Client: The target is a cyanobacterial complementary adaptation response regulator homolog, possibly a single domain of it: MEKQSCNPADLMDQATETRQPNACGHETRPRTILIIDDEEAIQMVIRFGLQMTASWTVLTADSGLTGVQIAQAEQPDAILLDYMMPKMDGMATLKALQSCSETNRIPVIFLTAKVQSLEEQLQTLGISGVITKPFNALDLSKQIAKILEWIE

The starting design is a 65-residue minibinder: NPYAKMSKKKRRRYLLLRVQLLSEMYAYIEKEKNVSKKKRERQKKAAKELEKYIDELFKEEKKLQ

Predicted structure:
């Protein structure tokens, strides 16, 4: 005798509800990443790496101002922000993103050669993480997903 | 063209190796501080040429799919 305490409808509902705790709603949605970096070469190598390894969409901005505008308009899932841009202030860009209600929820990861002091300041700065330069473009999607706790 | 004659699996591996090479070239440029300005410009030009080549391969891949 089936002492399966569940009827088929309950099993289907239970299986669906059980998977909810282990997954975000749409588990296979492609991600959109905005890169704010004034070096076109870095923008392109990141685009190639993320497209090859994760099939993510990459948007690029070569300035903080353009980056904030694109973040507002496109609502990316995350922003990679070059912290040490001599021609634009990465901190000012971060502040602008955090002070705008349309963009303050978007996680920001710094992309920088100077990692040690920033890692100690993550919570103070309100950023999600730091990725060091130089980086391996083929590892970036895993690094981003790990920092943001995304399910691949 | 030789790229188009490869299988899909070989094209993906070829692209991955080219992206890896580009990433390594830029890592080397970032890490090496004691080169002449002229040598650094040559390094950046070589990386830019590879970047353009990879971009063309992505465009070719879209045509083949």
């Amino acid at each position: 005798m089936e002492k399966q305490s569940c009827n088929p409808a309950d099993l289907m509902d239970q299986a669906t509800e059980t998977r909810q705790p282990n997954a975000c709603g749409h588990e296979t949605r492609p991600r959109t990443i905005l890169i704010i970096d004034d070096e076109e070469a870095i923008q392109m190598v990141i685009r190639f790496g993320l497209q090859m390894t994760a099939s993510w969409t990459v948007l690029t901005a070569d300035s903080g101002l353009t980056g904030v505008q694109i973040a507002q308009a496109e609502q990316p899932d995350a922003i990679l922000l070059d912290y040490m841009m001599p021609k634009m202030d990465g901190m000012a860009t971060l502040k602008a993103l955090q002070s705008c209600s349309e963009t303050n929820r978007i996680p920001v990861i710094f992309l920088t050669a100077k990692v040690q002091s920033l890692e100690e300041q993550l919570q103070t700065l309100g950023i999600s993480g730091v990725i060091t330069k130089p980086f391996n473009a083929l590892d970036l999607s895993k690094q981003i997903a790990k920092i943001l706790e995304w399910i691949e | 063209n030789p790229y188009a004659k490869m299988s899909k699996k070989k094209r993906r591996r070829y692209l991955l190796l080219r992206v890896q090479l580009l990433s390594e070239m830029y890592a080397y440029i970032e890490k090496e501080k004691n080169v002449s300005k002229k040598k650094r410009e040559r390094q950046k030009k070589a990386a830019k040429e590879l970047e353009k080549y990879i971009d063309e391969l992505f465009k070719e891949e879209k045509k083949l799919q």

Where do they meet?

Consultant: All structures and binding effects here are computed predictions, not measurements. Two binder helices cover a hydrophobic target patch that includes A41, M44, V45, F48, M52 and L138. Beside it lie the target's acidic E39 and E40 and a loop containing P134 and F135.

Client: What does E51A+I54K do? In binder helix 2, E51 touches target M44 and F48 near E40, and I54 also touches F48.

Consultant: The pair is predicted to weaken binding, and no reliable binding mode emerges. Alanine offers little packing surface and lysine puts a charge beside a hydrophobic patch, so either could be responsible.

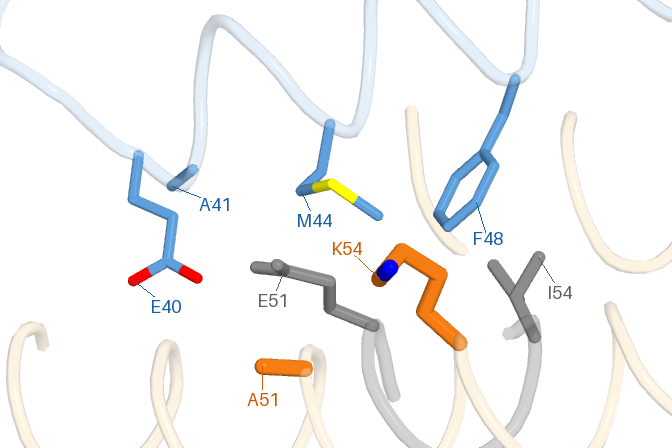
E51A+I54K near target E40, A41, M44 and F48, with old side chains gray, new ones orange and target residues blue. Only one of the repeated predictions is pictured each time, with dashes for its possible hydrogen bonds; the discussion ignores those that don't recur across predictions.

Client: What about E51M, replacing that same glutamate beside target E40, M44 and F48?

Consultant: The modelled interface improves greatly, and this design becomes the current lead. M51 lies against target A41, M44 and F48, although binder K48 loses its salt bridge to target E40. Methionine probably relieves charge repulsion while supplying a long nonpolar chain suited to the patch.

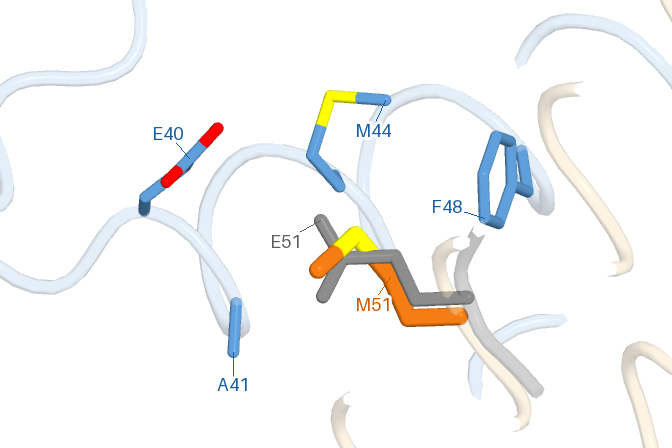
E51M with target E40, A41, M44 and F48.

Client: And E30D? In the current lead, E30 on helix 1 rests against target K133 and P134.

Consultant: It is predicted to destabilize the complex. D30 only grazes target P134, suggesting that aspartate, with the same charge but one carbon fewer, reaches the loop poorly.

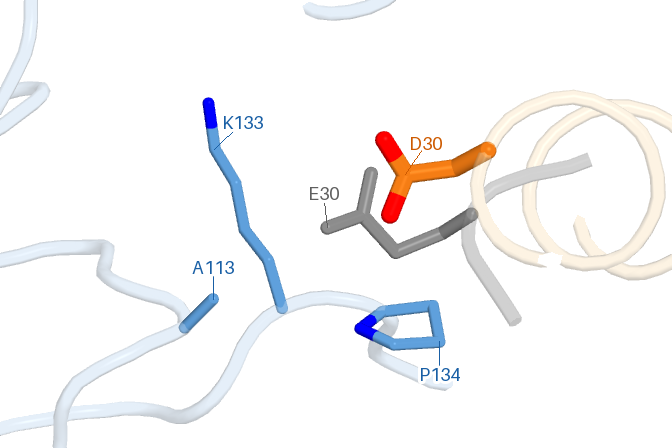
E30D with target A113, K133 and P134.

Client: How does L15P+D55G fare? L15 on helix 1 touches target M52, and D55 on helix 2 touches target F48.

Consultant: This design is predicted to diminish binding sharply, and its placement is uncertain. Proline disrupts helical hydrogen bonding and glycine loosens the backbone, so both helices may suffer, but the effects cannot be separated.

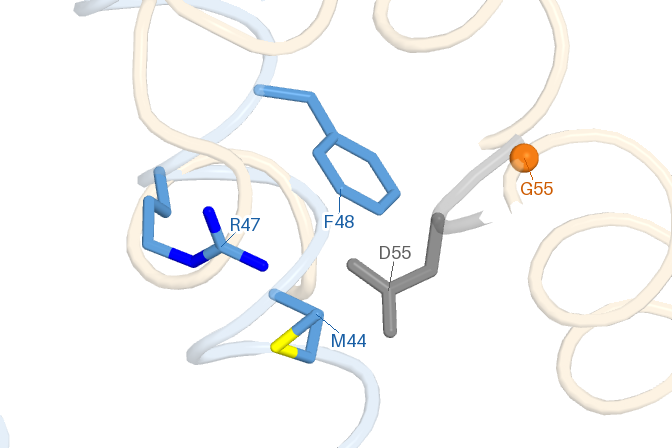
D55G with target M44, R47 and F48.

Client: What about F58L? The ring of F58, on helix 2, meets target F48 and M52.

Consultant: The modelled interface deteriorates badly. L58 keeps contact with target F48 but loses M52, while binder Y26 picks up target V45. Leucine is hydrophobic too, but apparently too small to span what the ring covers.

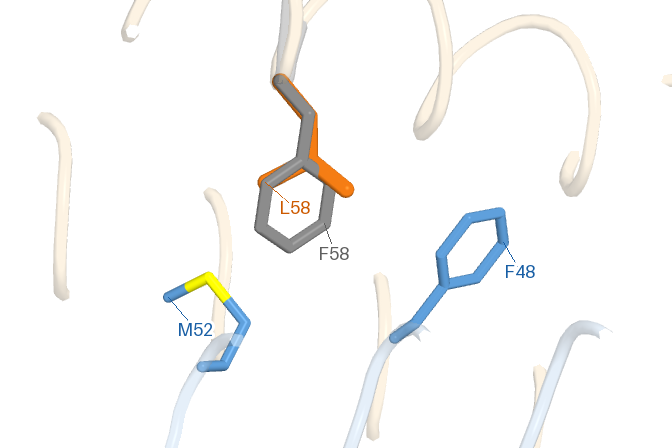
F58L with target F48 and M52.

Client: And Y14K+Y26I, both on helix 1? Y14 has no consistent target partner, while Y26 touches target A41.

Consultant: Together they are predicted to strengthen binding, so they join E51M in the current lead. I26 nestles against target A41, I42 and V45, while K14 still has no consistent partner. Binder K48 regains its salt bridge to target E40, which M51 now touches too. In exchange, binder S23 and E30 stop packing against target A137 and P134, respectively. Compact isoleucine plausibly fits this aliphatic surface better than tyrosine, though Y14K may also contribute.

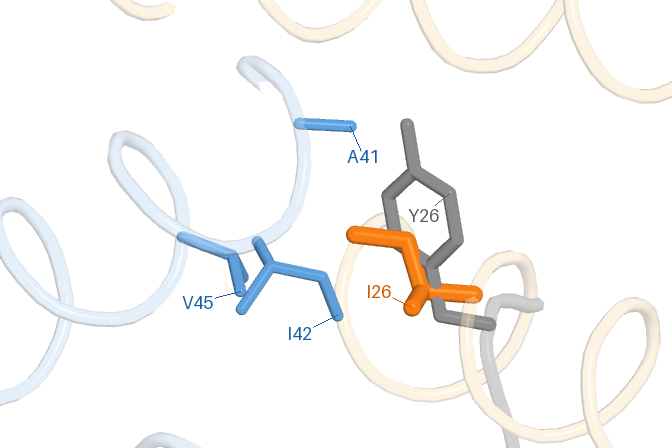
Y26I with target A41, I42 and V45.

Client: What happens with V19I+E30I? On helix 1, V19 touches target F48 and L138, and E30 now sits near the similarly charged target E39.

Consultant: The combination is predicted to be very harmful, leaving no dependable arrangement of the two chains. Crowding at binder position 19 or lost polarity at 30 could explain it; this pair cannot tell us which.

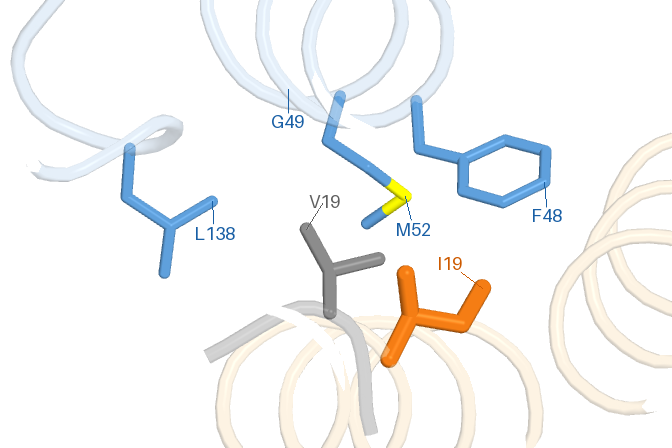
V19I with target F48, G49, M52 and L138.

Client: And V19I+N34D? V19 contacts target F48 and L138, while N34, in a binder loop, has no lasting target contact.

Consultant: It is predicted to weaken binding greatly. I19 meets target V45, F48 and A137 but leaves L138. Binder Q20 gains a hydrogen bond to the target A137 backbone as S23 loses its own. Binder L22 trades target F48 for M44, and S23 replaces I26 against target V45. The extra carbon may push helix 1 out of position, though N34D is not ruled out.

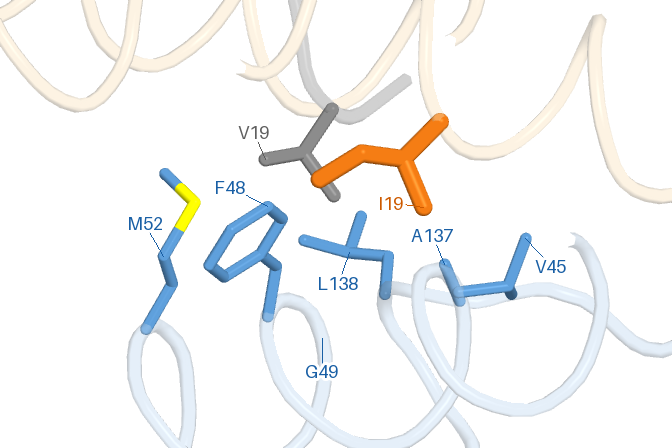
V19I with target V45, F48, A137 and L138.

Client: What does F58I do to the spot where the binder's ring meets target F48 and M52?

Consultant: The edit is predicted to diminish binding. I58 reaches only target F48, binder D55 loses touch with that residue, and the salt bridge from binder K48 disappears. As with leucine, the ring's breadth seems to be missed.

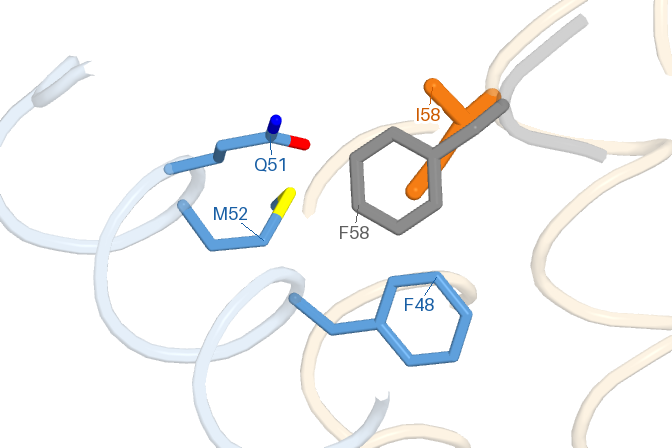
F58I with target F48, Q51 and M52.

Client: How about L15W+S23E? On helix 1, L15 touches target M52, and S23 hydrogen-bonds to the target backbone at F135 and A137.

Consultant: This is predicted to destabilize the complex severely, with no trustworthy geometry to inspect. Glutamate is longer than serine and lacks its hydrogen-bond donor, while tryptophan adds considerable bulk. Either might spoil the fit.

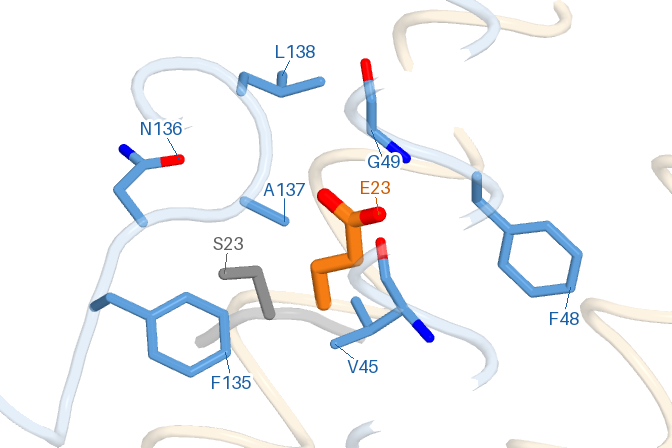
S23E with target F135, N136, A137 and L138.

Client: What about V19I alone, at the contact with target F48 and L138?

Consultant: By itself it is predicted to be very harmful, and the binder's position becomes uncertain. It could therefore account for both earlier pairs containing it. Valine probably occupies a space too tight for one more carbon.

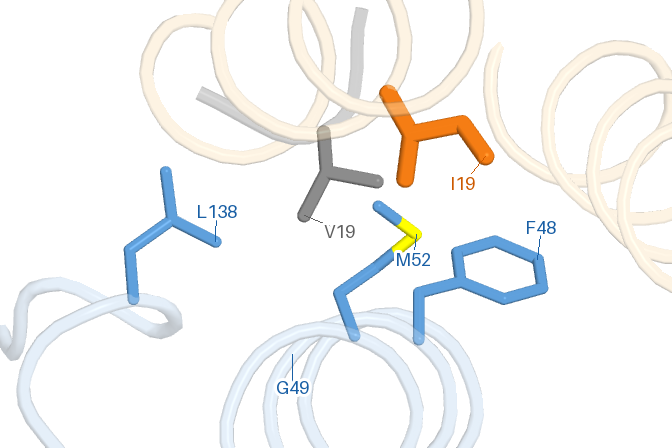
V19I beside target F48, G49, M52 and L138.

Client: And L21R+E30I? L21 on helix 1 has no regular target partner, and E30 lies near target E39.

Consultant: The modelled interface deteriorates sharply, and no clear docking arrangement remains. Arginine might disturb the binder's own packing, or isoleucine might suit the polar edge poorly, but neither edit is isolated here.

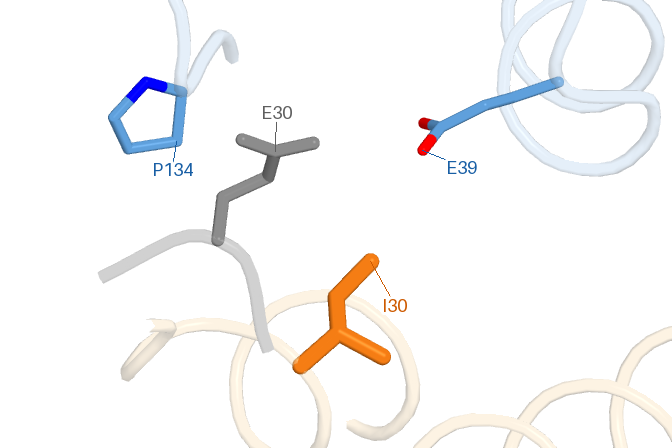
E30I with target E39 and P134.

Client: What does E30I do alone, replacing the binder's acid near target E39?

Consultant: It is predicted to weaken binding greatly, again without a reliable placement, so L21R is not needed to explain the previous result. The contacts do not explain this one, since removing a like charge should help. Glutamate favors helices more than isoleucine or aspartate does, which might account for both substitutions.

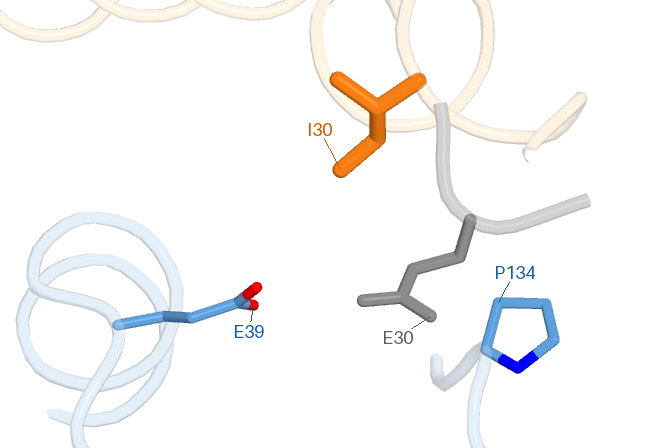
E30I beside target E39 and P134.

Client: How does A27D fare? A27 on helix 1 sits against target P134.

Consultant: Binding is predicted to diminish steeply, and the new contacts cannot be read with confidence. Alanine's methyl probably lets the helix approach the proline ring, where a larger, charged group would be hard to bury.

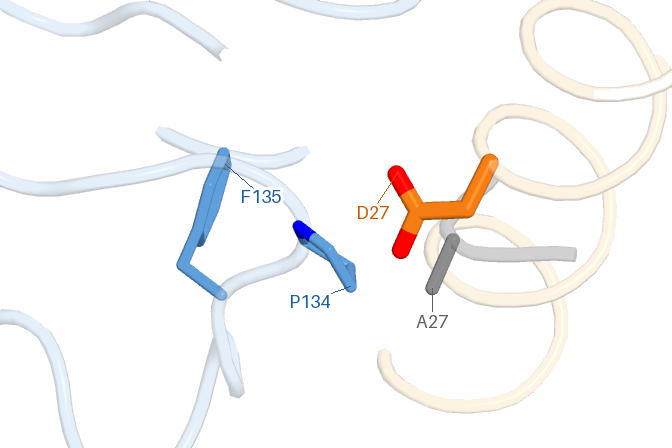
A27D with target P134 and F135.

Client: And F58V, where the binder's phenylalanine touches target F48 and M52?

Consultant: Valine is predicted to destabilize the complex greatly, leaving the binding mode unresolved. It is smaller than leucine or isoleucine, so it probably covers even less of the ring's footprint.

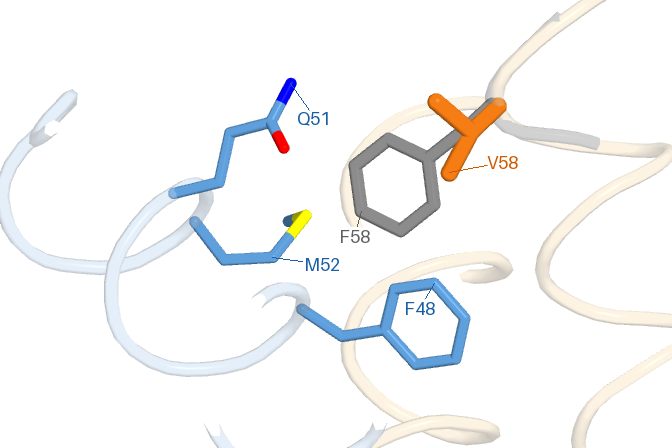
F58V with target F48, Q51 and M52.

Client: What about I54V+F58N? Both original helix 2 residues touch target F48, and F58 also reaches target M52.

Consultant: The pair is predicted to be highly harmful, and the binder has no well-defined placement. Both edits remove nonpolar surface around target F48. The other edits at 58 make asparagine the likelier cause, but the effect of I54V alone is unknown.

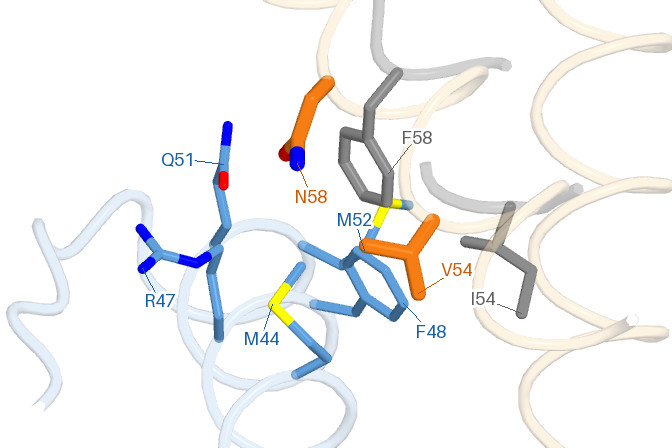
I54V+F58N with target M44, R47, F48, Q51 and M52.

Client: And L16M? L16 on helix 1 contacts target M52 and L138.

Consultant: It is predicted to be harmless but brings no clear gain, so the current lead keeps leucine. M16 retains target M52 and loses L138, and binder K48 loses its salt bridge to target E40. Those two contacts may be dispensable here.

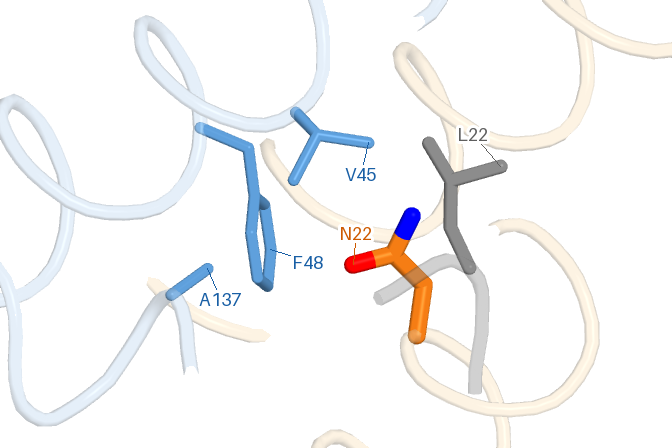
L22N with target V45, F48 and A137.

Client: Just before L16M in the order of designs comes L22N, made on the same current lead. What does it do, given that L22 on helix 1 lies against target V45 and F48?

Consultant: The modelled interface deteriorates greatly, with no convincing bound arrangement. A polar amide probably sheds water there without finding hydrogen-bond partners. L16M, by comparison, keeps a nonpolar side chain of similar size, which may be why it is tolerated.

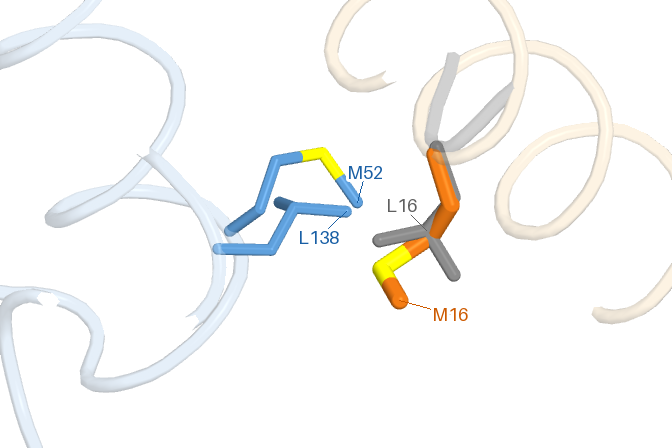
L16M with target M52 and L138.

Client: Which design comes out best overall?

Consultant: The one carrying Y14K+Y26I+E51M, which is predicted to boost binding greatly over the start: NPYAKMSKKKRRRKLLLRVQLLSEMIAYIEKEKNVSKKKRERQKKAAKELMKYIDELFKEEKKLQ

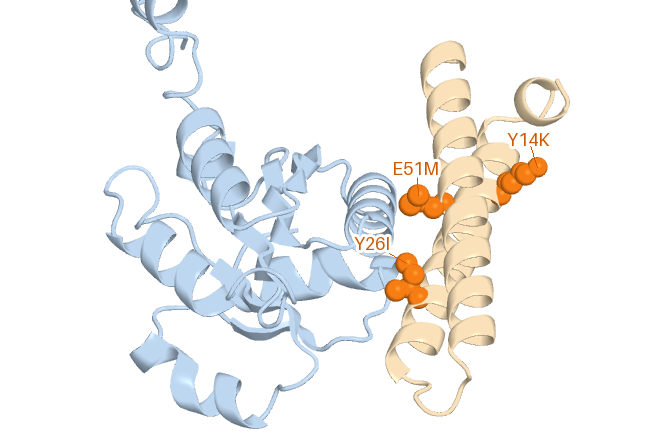
The whole final complex, with the target pale blue, the binder pale orange and the side chains of Y14K+Y26I+E51M as orange spheres.

Client: So what does this target want from a binder?

Consultant: The predictions favor closely fitted nonpolar side chains around target F48 and M52: valine at binder position 19, leucine at 22 and a broad aromatic ring at 58. They favor methionine over glutamate at binder position 51, near target E40, and isoleucine at 26, although that edit appears only alongside Y14K.

Along the target loop, the favored design keeps small binder residues, with S23 making backbone hydrogen bonds and A27 against target P134. Glutamate is preferred at binder position 30 for less certain reasons, while 16 tolerates methionine. The predictions argue against extra bulk at 19, a polar amide at 22, an acid at 27 and smaller side chains at 58. Hydrophobicity alone is not enough in these models: size and shape must also match.